# Mutating a minibinder against NADH-quinone oxidoreductase subunit C

A helix-borne glutamate stood out at this site, a negative charge among tryptophan, leucine, isoleucine and methionine side chains. The target was NADH-quinone oxidoreductase subunit C from Bacteroidota, or possibly one domain of it, and the binder was a 72-residue miniprotein. All structures and binding outcomes were predicted, and none was measured.

Target sequence: MITNDIVLLLKTKFTEHVIVQVDENASPKAIVIEAANLLDVCKELHANEKTYFDMLSCITGLDNGPEAGTMEVVYNLYSIPYEISLMIRVVISRKDPEVSSVTEVWKTADWLEREIYDMFGIWFTGHPDMRRILMPADWEGYPLRKDYQQQEYYRGIKVEY

Starting binder: SREERLYEFYRILIQEFLDRYGGSTNVTTKDAKEFFKEIYRKYGGNYDFNEEDAAYLYARFQIFFKAFKRNR

The predicted pose of the binder on its target:
């Protein structure tokens, strides 16, 4: 199934505006969806007999910066039966960055979402145990944000427990 | 477990990377590759990893490094 077939399927199952953008030049091809629909879209892509995206390969984050005021979360999906890859992207507010957890769809999301929280400060609503996983629990700041303060890092004796 | 050992090493890898390069804007893909090899040589022997484990860790690190570069 090609990307355009997936777009049509999602528009049929949800409202027309669930698809914000299609990035035909991405590899794999990317679909930007409305953040409020993320969990339901993921459930559909996982369970639908025409898609069967049974694997979540990775989750990555992007900080568009304080001026743009947005962050993004990227989900790399794979369908073993159909041997196809898909990127799902959501754009969220940087001020209160939050998106639904997809741990109920793919168990591999558990630690992947914690990594994104740890690095970017994006909260995954409904995650069973959202807390840092890479940096120490008392670490201040989010290392992959564009405005992360290197003063803390350069003065940085790590806080130890 | 194997998963816990992989993650213990990965924590060291990421923390060491951020210690060295957290303030840098000029880290190259070559720098990152040599860094991974250095850390793996230094600490990897403590975790009983095979070649598949090393490949997995490197793939995870490459994803992190791309995110790091994209946000610098």
């Amino acid at each position: 199934m090609i990307t355009n077939d997936i777009v049509l399927l999602l528009k049929t199952k949800f409202t027309e505006h669930v698809i914000v953008q299609v990035d035909e030049n991405a590899s794999p091809k990317a679909i930007v969806i409305e953040a409020a629909n993320l969990l339901d879209v993921c459930k559909e892509l996982h369970a639908n007999e025409k898609t069967y995206f049974d694997m979540l390969s990775c989750i990555t984050g992007l900080d568009n910066g304080p001026e743009a005021g947005t962050m993004e979360v990227v989900y790399n999906l794979y369908s073993i039966p159909y041997e196809i890859s898909l990127m799902i992207r959501v754009v969220i507010s940087r001020k209160d960055p939050e998106v639904s957890s997809v741990t109920e769809v793919w168990k591999t999301a558990d630690w992947l979402e914690r990594e994104i929280y740890d690095m970017f400060g994006i909260w995954f609503t409904g995650h069973p145990d959202m807390r840092r996983i890479l940096m120490p629990a008392d670490w201040e700041g989010y290392p992959l944000r564009k405005d992360y303060q290197q003063q803390e890092y350069y003065r940085g004796i790590k806080v130890e427990y | 477990s194997r998963e816990e050992r992989l993650y213990e090493f990965y924590r060291i890898l990421i923390q060491e990377f951020l210690d060295r390069y957290g303030g840098s804007t000029n880290v190259t893909t070559k720098d990152a590759k040599e860094f991974f090899k250095e850390i793996y040589r230094k600490y990897g022997g403590n975790y009983d990893f095979n070649e598949e484990d090393a490949a997995y860790l490197y793939a995870r690190f490459q994803i992190f490094f791309k995110a790091f570069k994209r946000n610098r």

The binder's first helix lay along target W111, E115 and the I133–M135 loop. Its third helix faced target C58, L62, F120 and L144 and also reached E115. Each variant was made from the running best, initially the starting binder, and compared with it. All mutations were in the binder.

## 1. Y7N + R11W

Binder Y7 lay against target W111, I133 and L134 and hydrogen-bonded to E115, while binder R11 bonded to the backbone of target I133 and touched L134. Computed binding fell steeply, and no reliable complex was predicted. Asparagine lacks tyrosine's ring and reach, and tryptophan lacks arginine's flexible, charged arm, so either mutation could have been responsible.

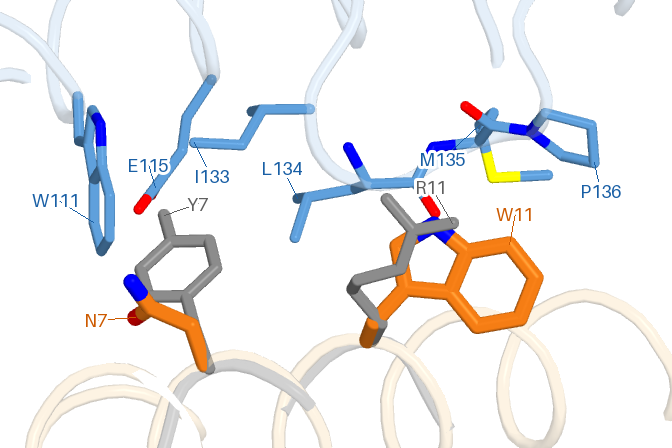
Y7N + R11W overlaid on the earlier pose near target W111, E115, I133 and L134, with old side chains gray, new ones orange and target residues blue. In every panel, a dashed line is a polar contact in that particular model; the discussion ignores those that don't recur across predictions.

## 2. F64M + R72F

Binder F64 rested on target L144, and the terminal R72 hydrogen-bonded to the backbone of target P143. The variant ranked worse. M64 made no consistent target contact, and F72 only grazed target P143, R145 and K146. Binder L18 gained target M119, while binder E3 lost W111. Losing either the ring's packing or the terminal hydrogen bond could explain the decline.

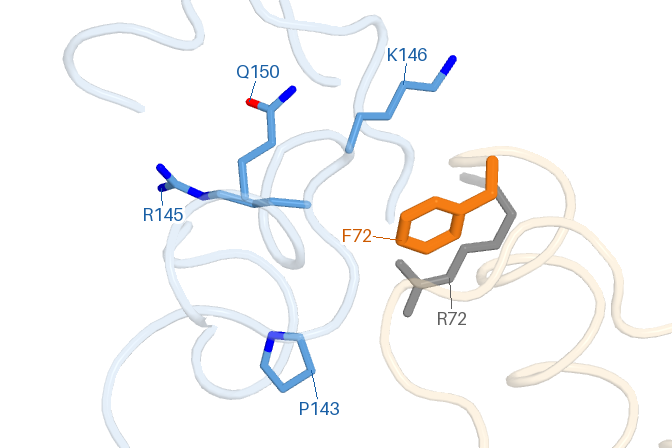
R72F beside target P143, R145 and K146.

## 3. E3P + R60K

Binder E3 touched target W111, and binder R60 formed a salt bridge with target E115. Computed binding went up, and this variant became the running best. P3 and K60 kept those same interactions, so the contacts did not explain the gain. Proline is often tolerated in a helix's first turn, and lysine preserved the positive charge, but their contributions could not be separated.

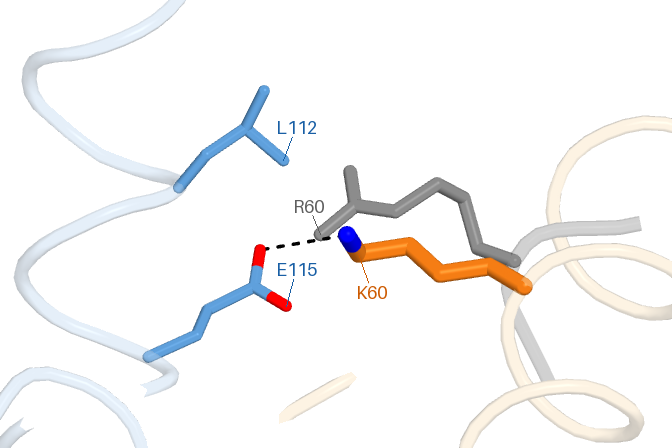
R60K near target L112 and E115.

## 4. F68L

Binder F68 sat against target L144. With leucine there, the ranking was about the same, and the mutation was not kept. L68 still met L144, although the backbone of binder R70 lost its hydrogen bond to target K146. A smaller hydrophobic side chain apparently sufficed here.

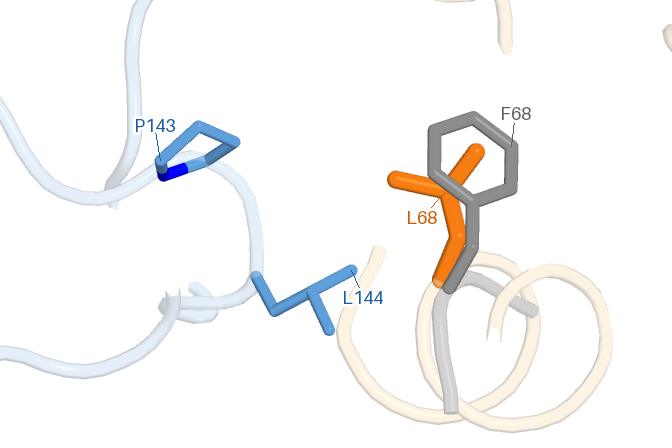
F68L next to target P143 and L144.

## 5. I14V + K60R

Binder I14 contacted target L134, and binder K60 paired with target E115. Together the mutations lowered computed binding. V14 and R60 retained both interactions, but binder Y7 lost its packing against E115 and binder R70 its bond to target K146. New hydrogen bonds from binder D19 to target Q150 and binder R72 to target R145 did not compensate. The return to arginine may have been the cost, although valine also removed some hydrophobic surface.

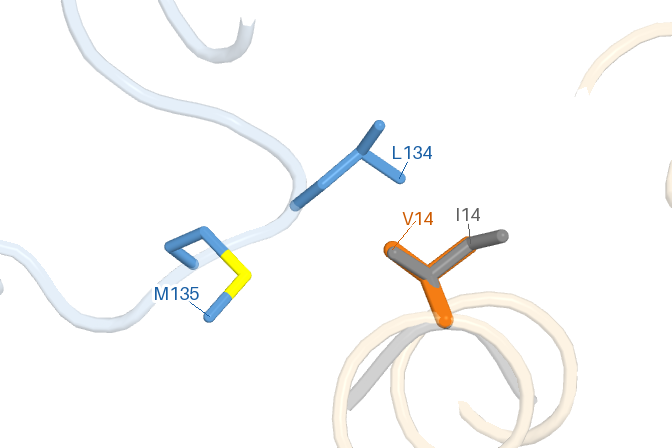
I14V beside target L134 and M135.

## 6. L18F

Binder L18 lay against target M135 and P143, with its backbone hydrogen-bonded to target Q150. Computed binding held roughly level, leaving the running best in place. F18 kept M135 and P143 and also reached target M119 and L144, but the Q150 bond was absent. The hydrophobic patch seemed to accommodate a ring without rewarding it.

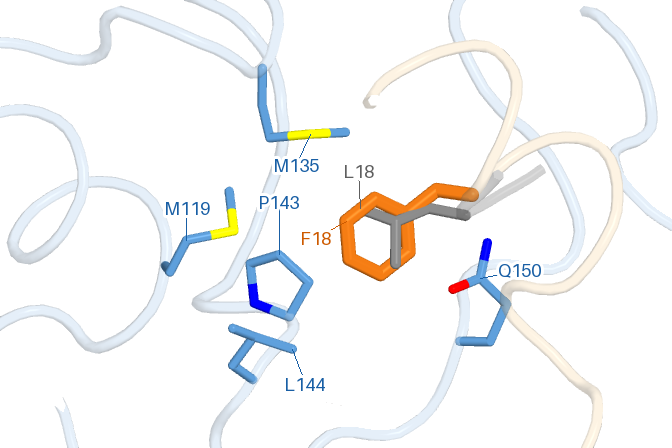
L18F among target M119, M135, P143 and L144.

## 7. D19F + S24D

Binder D19 only brushed target Q150 and V159, and binder S24, in a loop, had no persistent target contact. The variant ranked about the same and was set aside. F19 settled against target W139 and V159, while D24 stayed clear of the target. Added hydrophobic contact at this edge brought no evident benefit in this pairing.

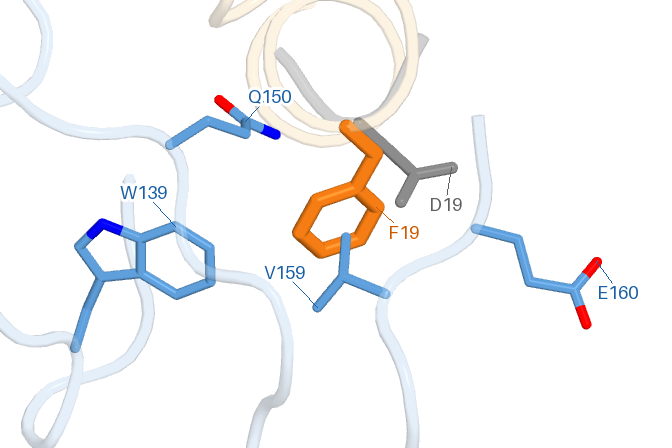
D19F near target W139, Q150 and V159.

## 8. R11K

Binder R11 ran along target I133 and L134 and hydrogen-bonded to the I133 backbone. Computed binding went down with lysine. K11 touched only L134 and made no such bond. Since the charge was unchanged, the loss probably reflected arginine's longer reach and its broad guanidinium group, which is well suited to donating hydrogen bonds to backbone carbonyls.

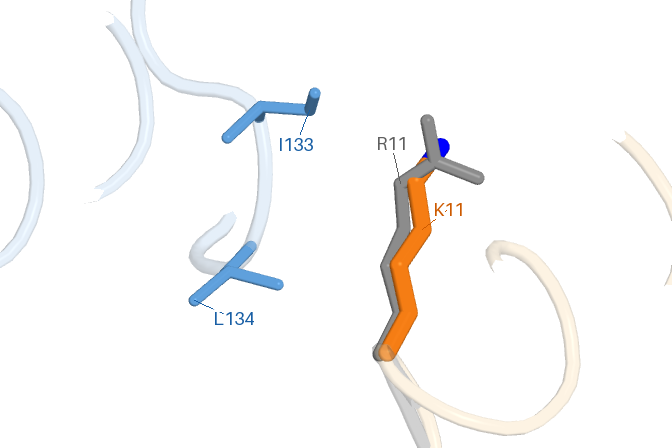
R11K alongside target I133 and L134.

## 9. Q15I + R70L

Binder Q15 hydrogen-bonded to the backbone of target L134 and rested on M135. Binder R70 lay against target L62 and bonded through its own backbone to target K146. This pair ranked worse. L70 preserved both interactions, whereas I15 made only glancing contact with target L134, M135 and P136. The missing glutamine amide was the likelier cause, since an isoleucine side chain cannot hydrogen-bond, but neither mutation was tested alone.

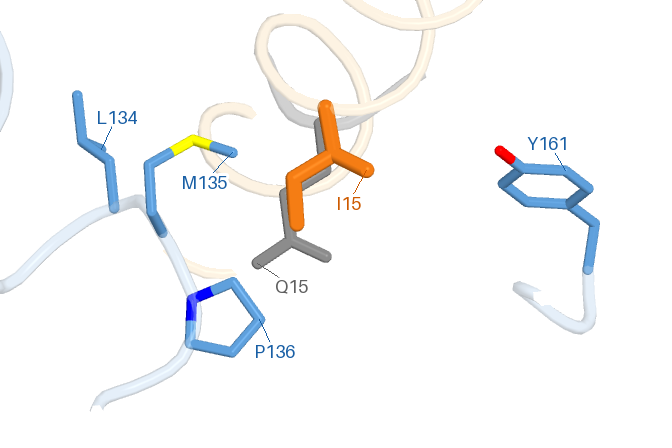
Q15I by target L134, M135 and P136.

## 10. R72Q

The binder's last residue, R72, hydrogen-bonded to the backbone of target P143. Computed binding changed little, and arginine was retained. Q72 had no lasting target contact, so the terminal bond appeared dispensable. That pointed toward F64M as the problem in variant 2, although phenylalanine at position 72 could have carried its own penalty.

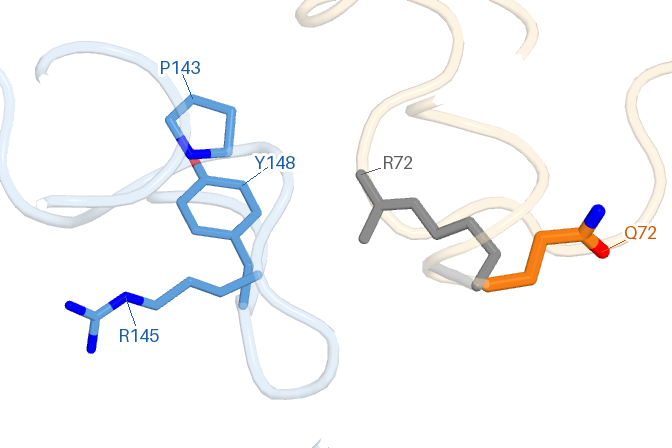
R72Q near target P143, R145 and Y148.

## 11. R11D

Binder R11, which bonded to the target I133 backbone and covered I133 and L134, was changed to aspartate. The variant ranked far worse and could not be docked with confidence. Aspartate is short, cannot donate the hydrogen bond and puts a negative charge near backbone carbonyls. That would account for a larger loss than with lysine, which kept the charge and much of the length.

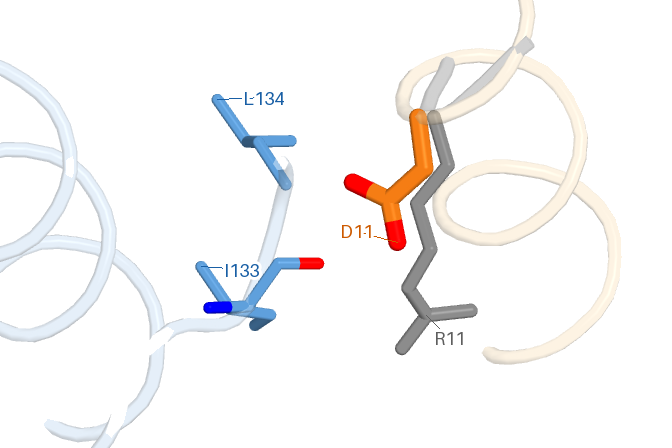
R11D superposed on the earlier pose beside target I133 and L134.

## 12. P3V + F64I

Binder P3 touched target W111, and binder F64 leaned on target L144. Computed binding dropped sharply, with no dependable placement of the binder. Both new residues are β-branched, a shape helices tend to disfavor, and isoleucine cannot reproduce a flat ring. Both variants that replaced F64 had now ranked worse, which suggested a need for phenylalanine, though each carried a second mutation.

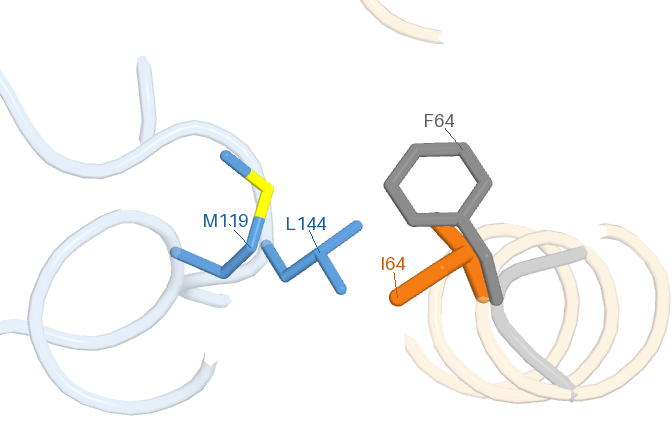
F64I mapped onto the earlier pose near target M119 and L144.

## 13. G23N + A67M

The backbone of binder G23 hydrogen-bonded to target Q150, and binder A67 scarcely reached target L144. The variant ranked better and became the running best. N23 lay against Q150 in place of the hydrogen bond, and M67 extended to target T60, I116, F120 and L144. The long, flexible methionine probably filled a largely hydrophobic hollow that alanine had left empty, although G23N may also have contributed.

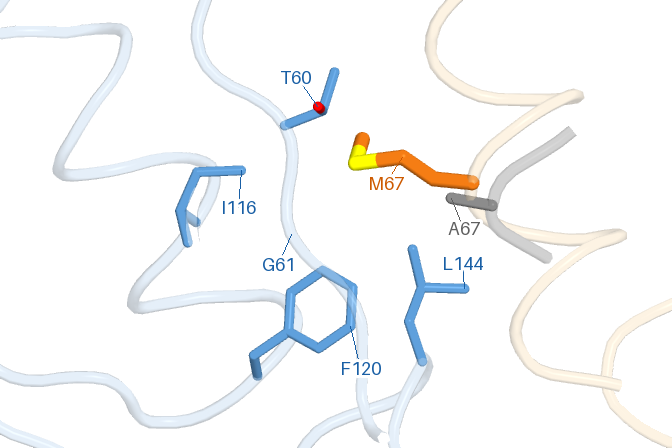
A67M among target T60, I116, F120 and L144.

## 14. L18W + N71E

Binder L18 contacted target M119, M135 and P143. Binder N71 sat against target L62 and F120 and hydrogen-bonded to the backbone of target D63. Computed binding went far down, and the predicted arrangement was unreliable. Tryptophan may have overfilled a space that accepted phenylalanine. Glutamate, unlike asparagine, cannot donate a side-chain hydrogen bond, and it would bring a negative charge close to D63.

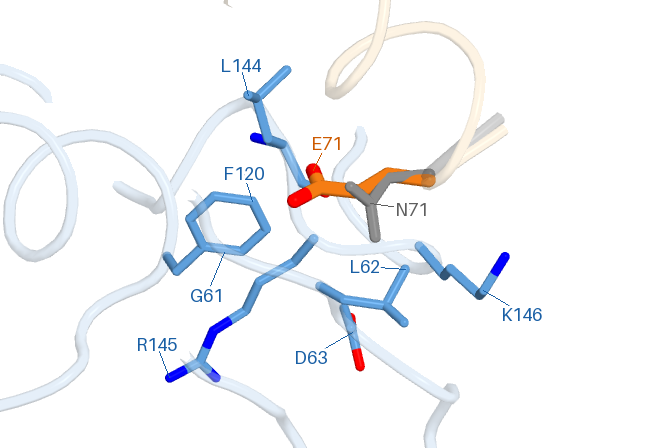
N71E placed on the earlier pose near target L62, D63 and F120.

## 15. N71L

This mutation changed only binder N71, the neighbor of target L62 and F120 and partner of the D63 backbone. The variant ranked far worse, yielding no trustworthy complex. Leucine is close to asparagine in size, so the polar amide was probably what mattered. Its loss could also have been enough to explain variant 14, leaving the effect of L18W unknown.

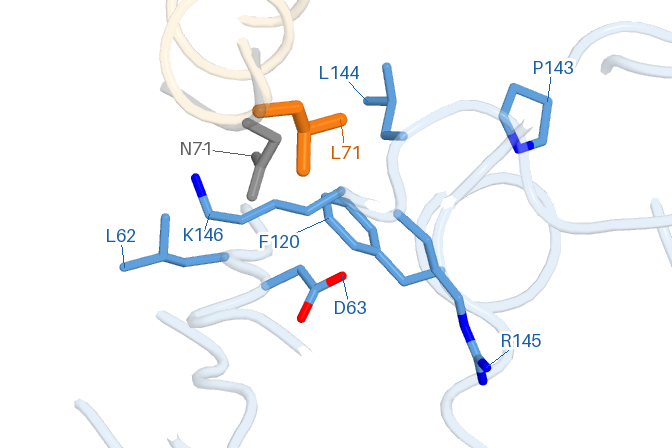
N71L set onto the earlier pose by target L62, D63, F120 and L144.

## 16. Y7F + R70Q

Binder Y7 met target W111, I133 and L134 and hydrogen-bonded to E115, while binder R70 engaged target L62 and K146. Computed binding declined. F7 kept the hydrophobic contacts but lost E115, which bonded to binder Y10 instead. Q70 only skimmed L62 and K146. Either the missing hydroxyl or the looser contact at position 70 could have been responsible.

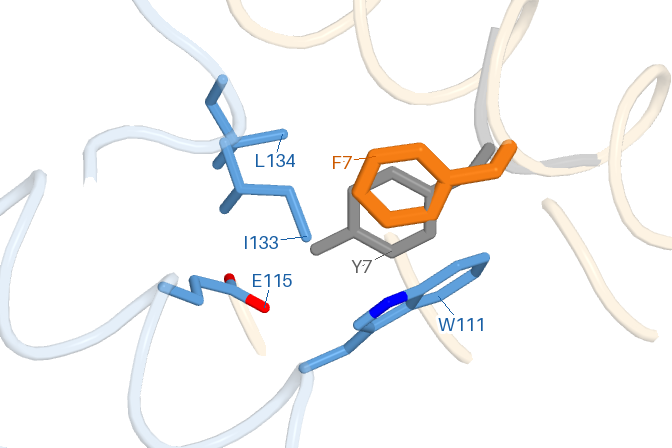
Y7F amid target W111, E115, I133 and L134.

## 17. I14V

Binder I14, resting on target L134, was shortened to valine on its own. The ranking stayed about level, and the running best was unchanged. V14 still reached L134. Although the background now differed, this implicated K60R in the decline of variant 5 and suggested that lysine was preferred opposite target E115.

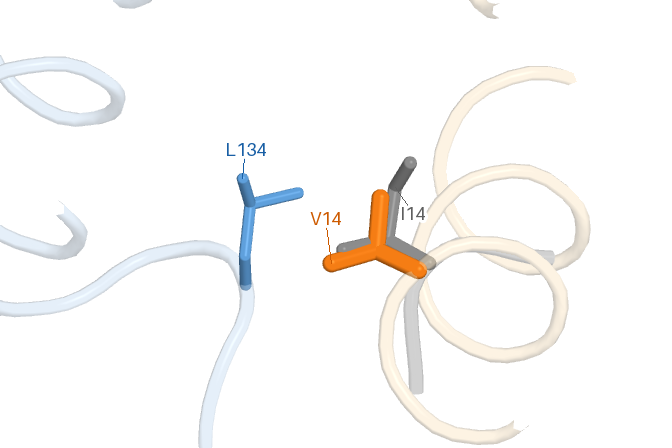
I14V against target L134.

## 18. I14L

Binder I14, the same neighbor of target L134, became leucine. Computed binding was essentially unchanged, so isoleucine stayed. L14 kept the contact, while binder Q15 gained target P136 and binder M67 lost target I116. Position 14 seemed to accept aliphatic side chains regardless of their branching.

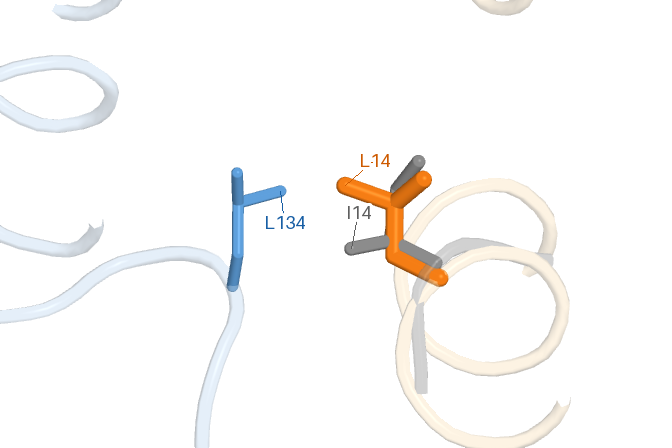
I14L against target L134.

## 19. P3M

Binder P3 made only marginal contact with target W111 in the running best. Methionine raised computed binding, and the mutation was kept. M3 was just as marginal against W111, so local contacts did not explain the gain. Elsewhere, binder Q15 gained target P136, and binder N71 left target L62, D63 and F120 to lie against L144 and hydrogen-bond to its backbone. Methionine may have suited the first helix better or subtly shifted the binder.

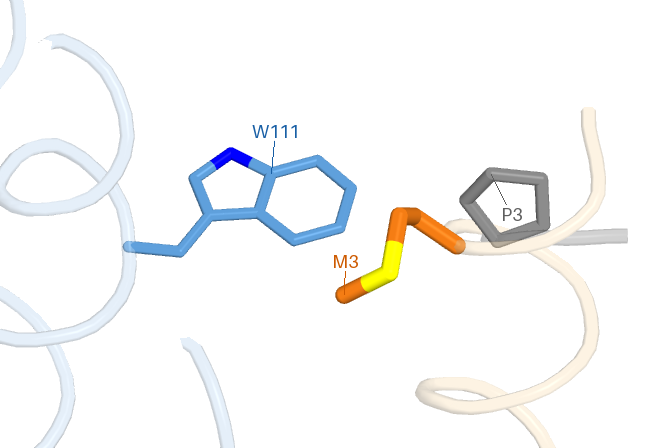
P3M near target W111.

## The best design and what the target favored

Variant 19 was the best overall, carrying E3M + G23N + R60K + A67M relative to the start. It ranked far better than the starting binder, and its interface was predicted with confidence.

Final binder: SRMERLYEFYRILIQEFLDRYGNSTNVTTKDAKEFFKEIYRKYGGNYDFNEEDAAYLYAKFQIFFKMFKRNR

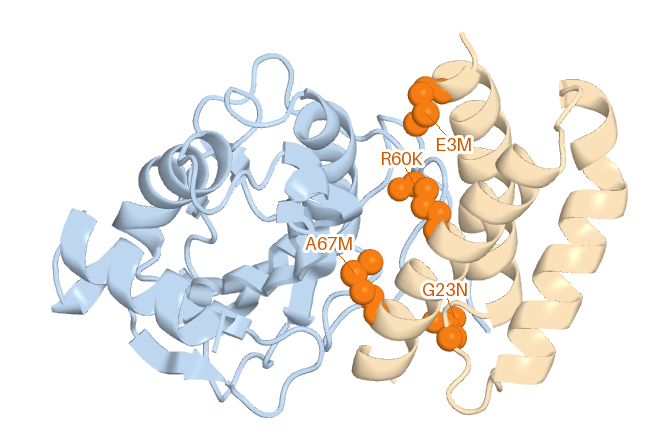
The final complex, with the target pale blue, the binder pale orange and side chains that differ from the start as orange spheres.

The predictions favored hydrophobic packing combined with polar side chains that met the target's backbone. The clearest preferences were arginine at binder position 11, bonded to target I133, and asparagine at 71, bonded to target D63 or L144. Lysine or aspartate at 11 and leucine at 71 each lowered computed binding on their own. Methionine at 3 also outranked proline, for no clear structural reason.

Paired mutations gave less certain support to binder Y7 and K60 around target E115, and to binder Q15 along the target L134 backbone. They likewise favored binder F64 against target M119 and L144, and binder M67 in the hollow by target T60, F120 and L144. Binder positions 14, 18 and 68 accepted the modest hydrophobic swaps tested alone, and position 72 tolerated glutamine.

The predictions argued against replacing backbone-binding polar groups with hydrophobic or acidic ones, or giving up the ring at position 64. Extra contact alone, as at positions 18 and 19, did not raise computed binding.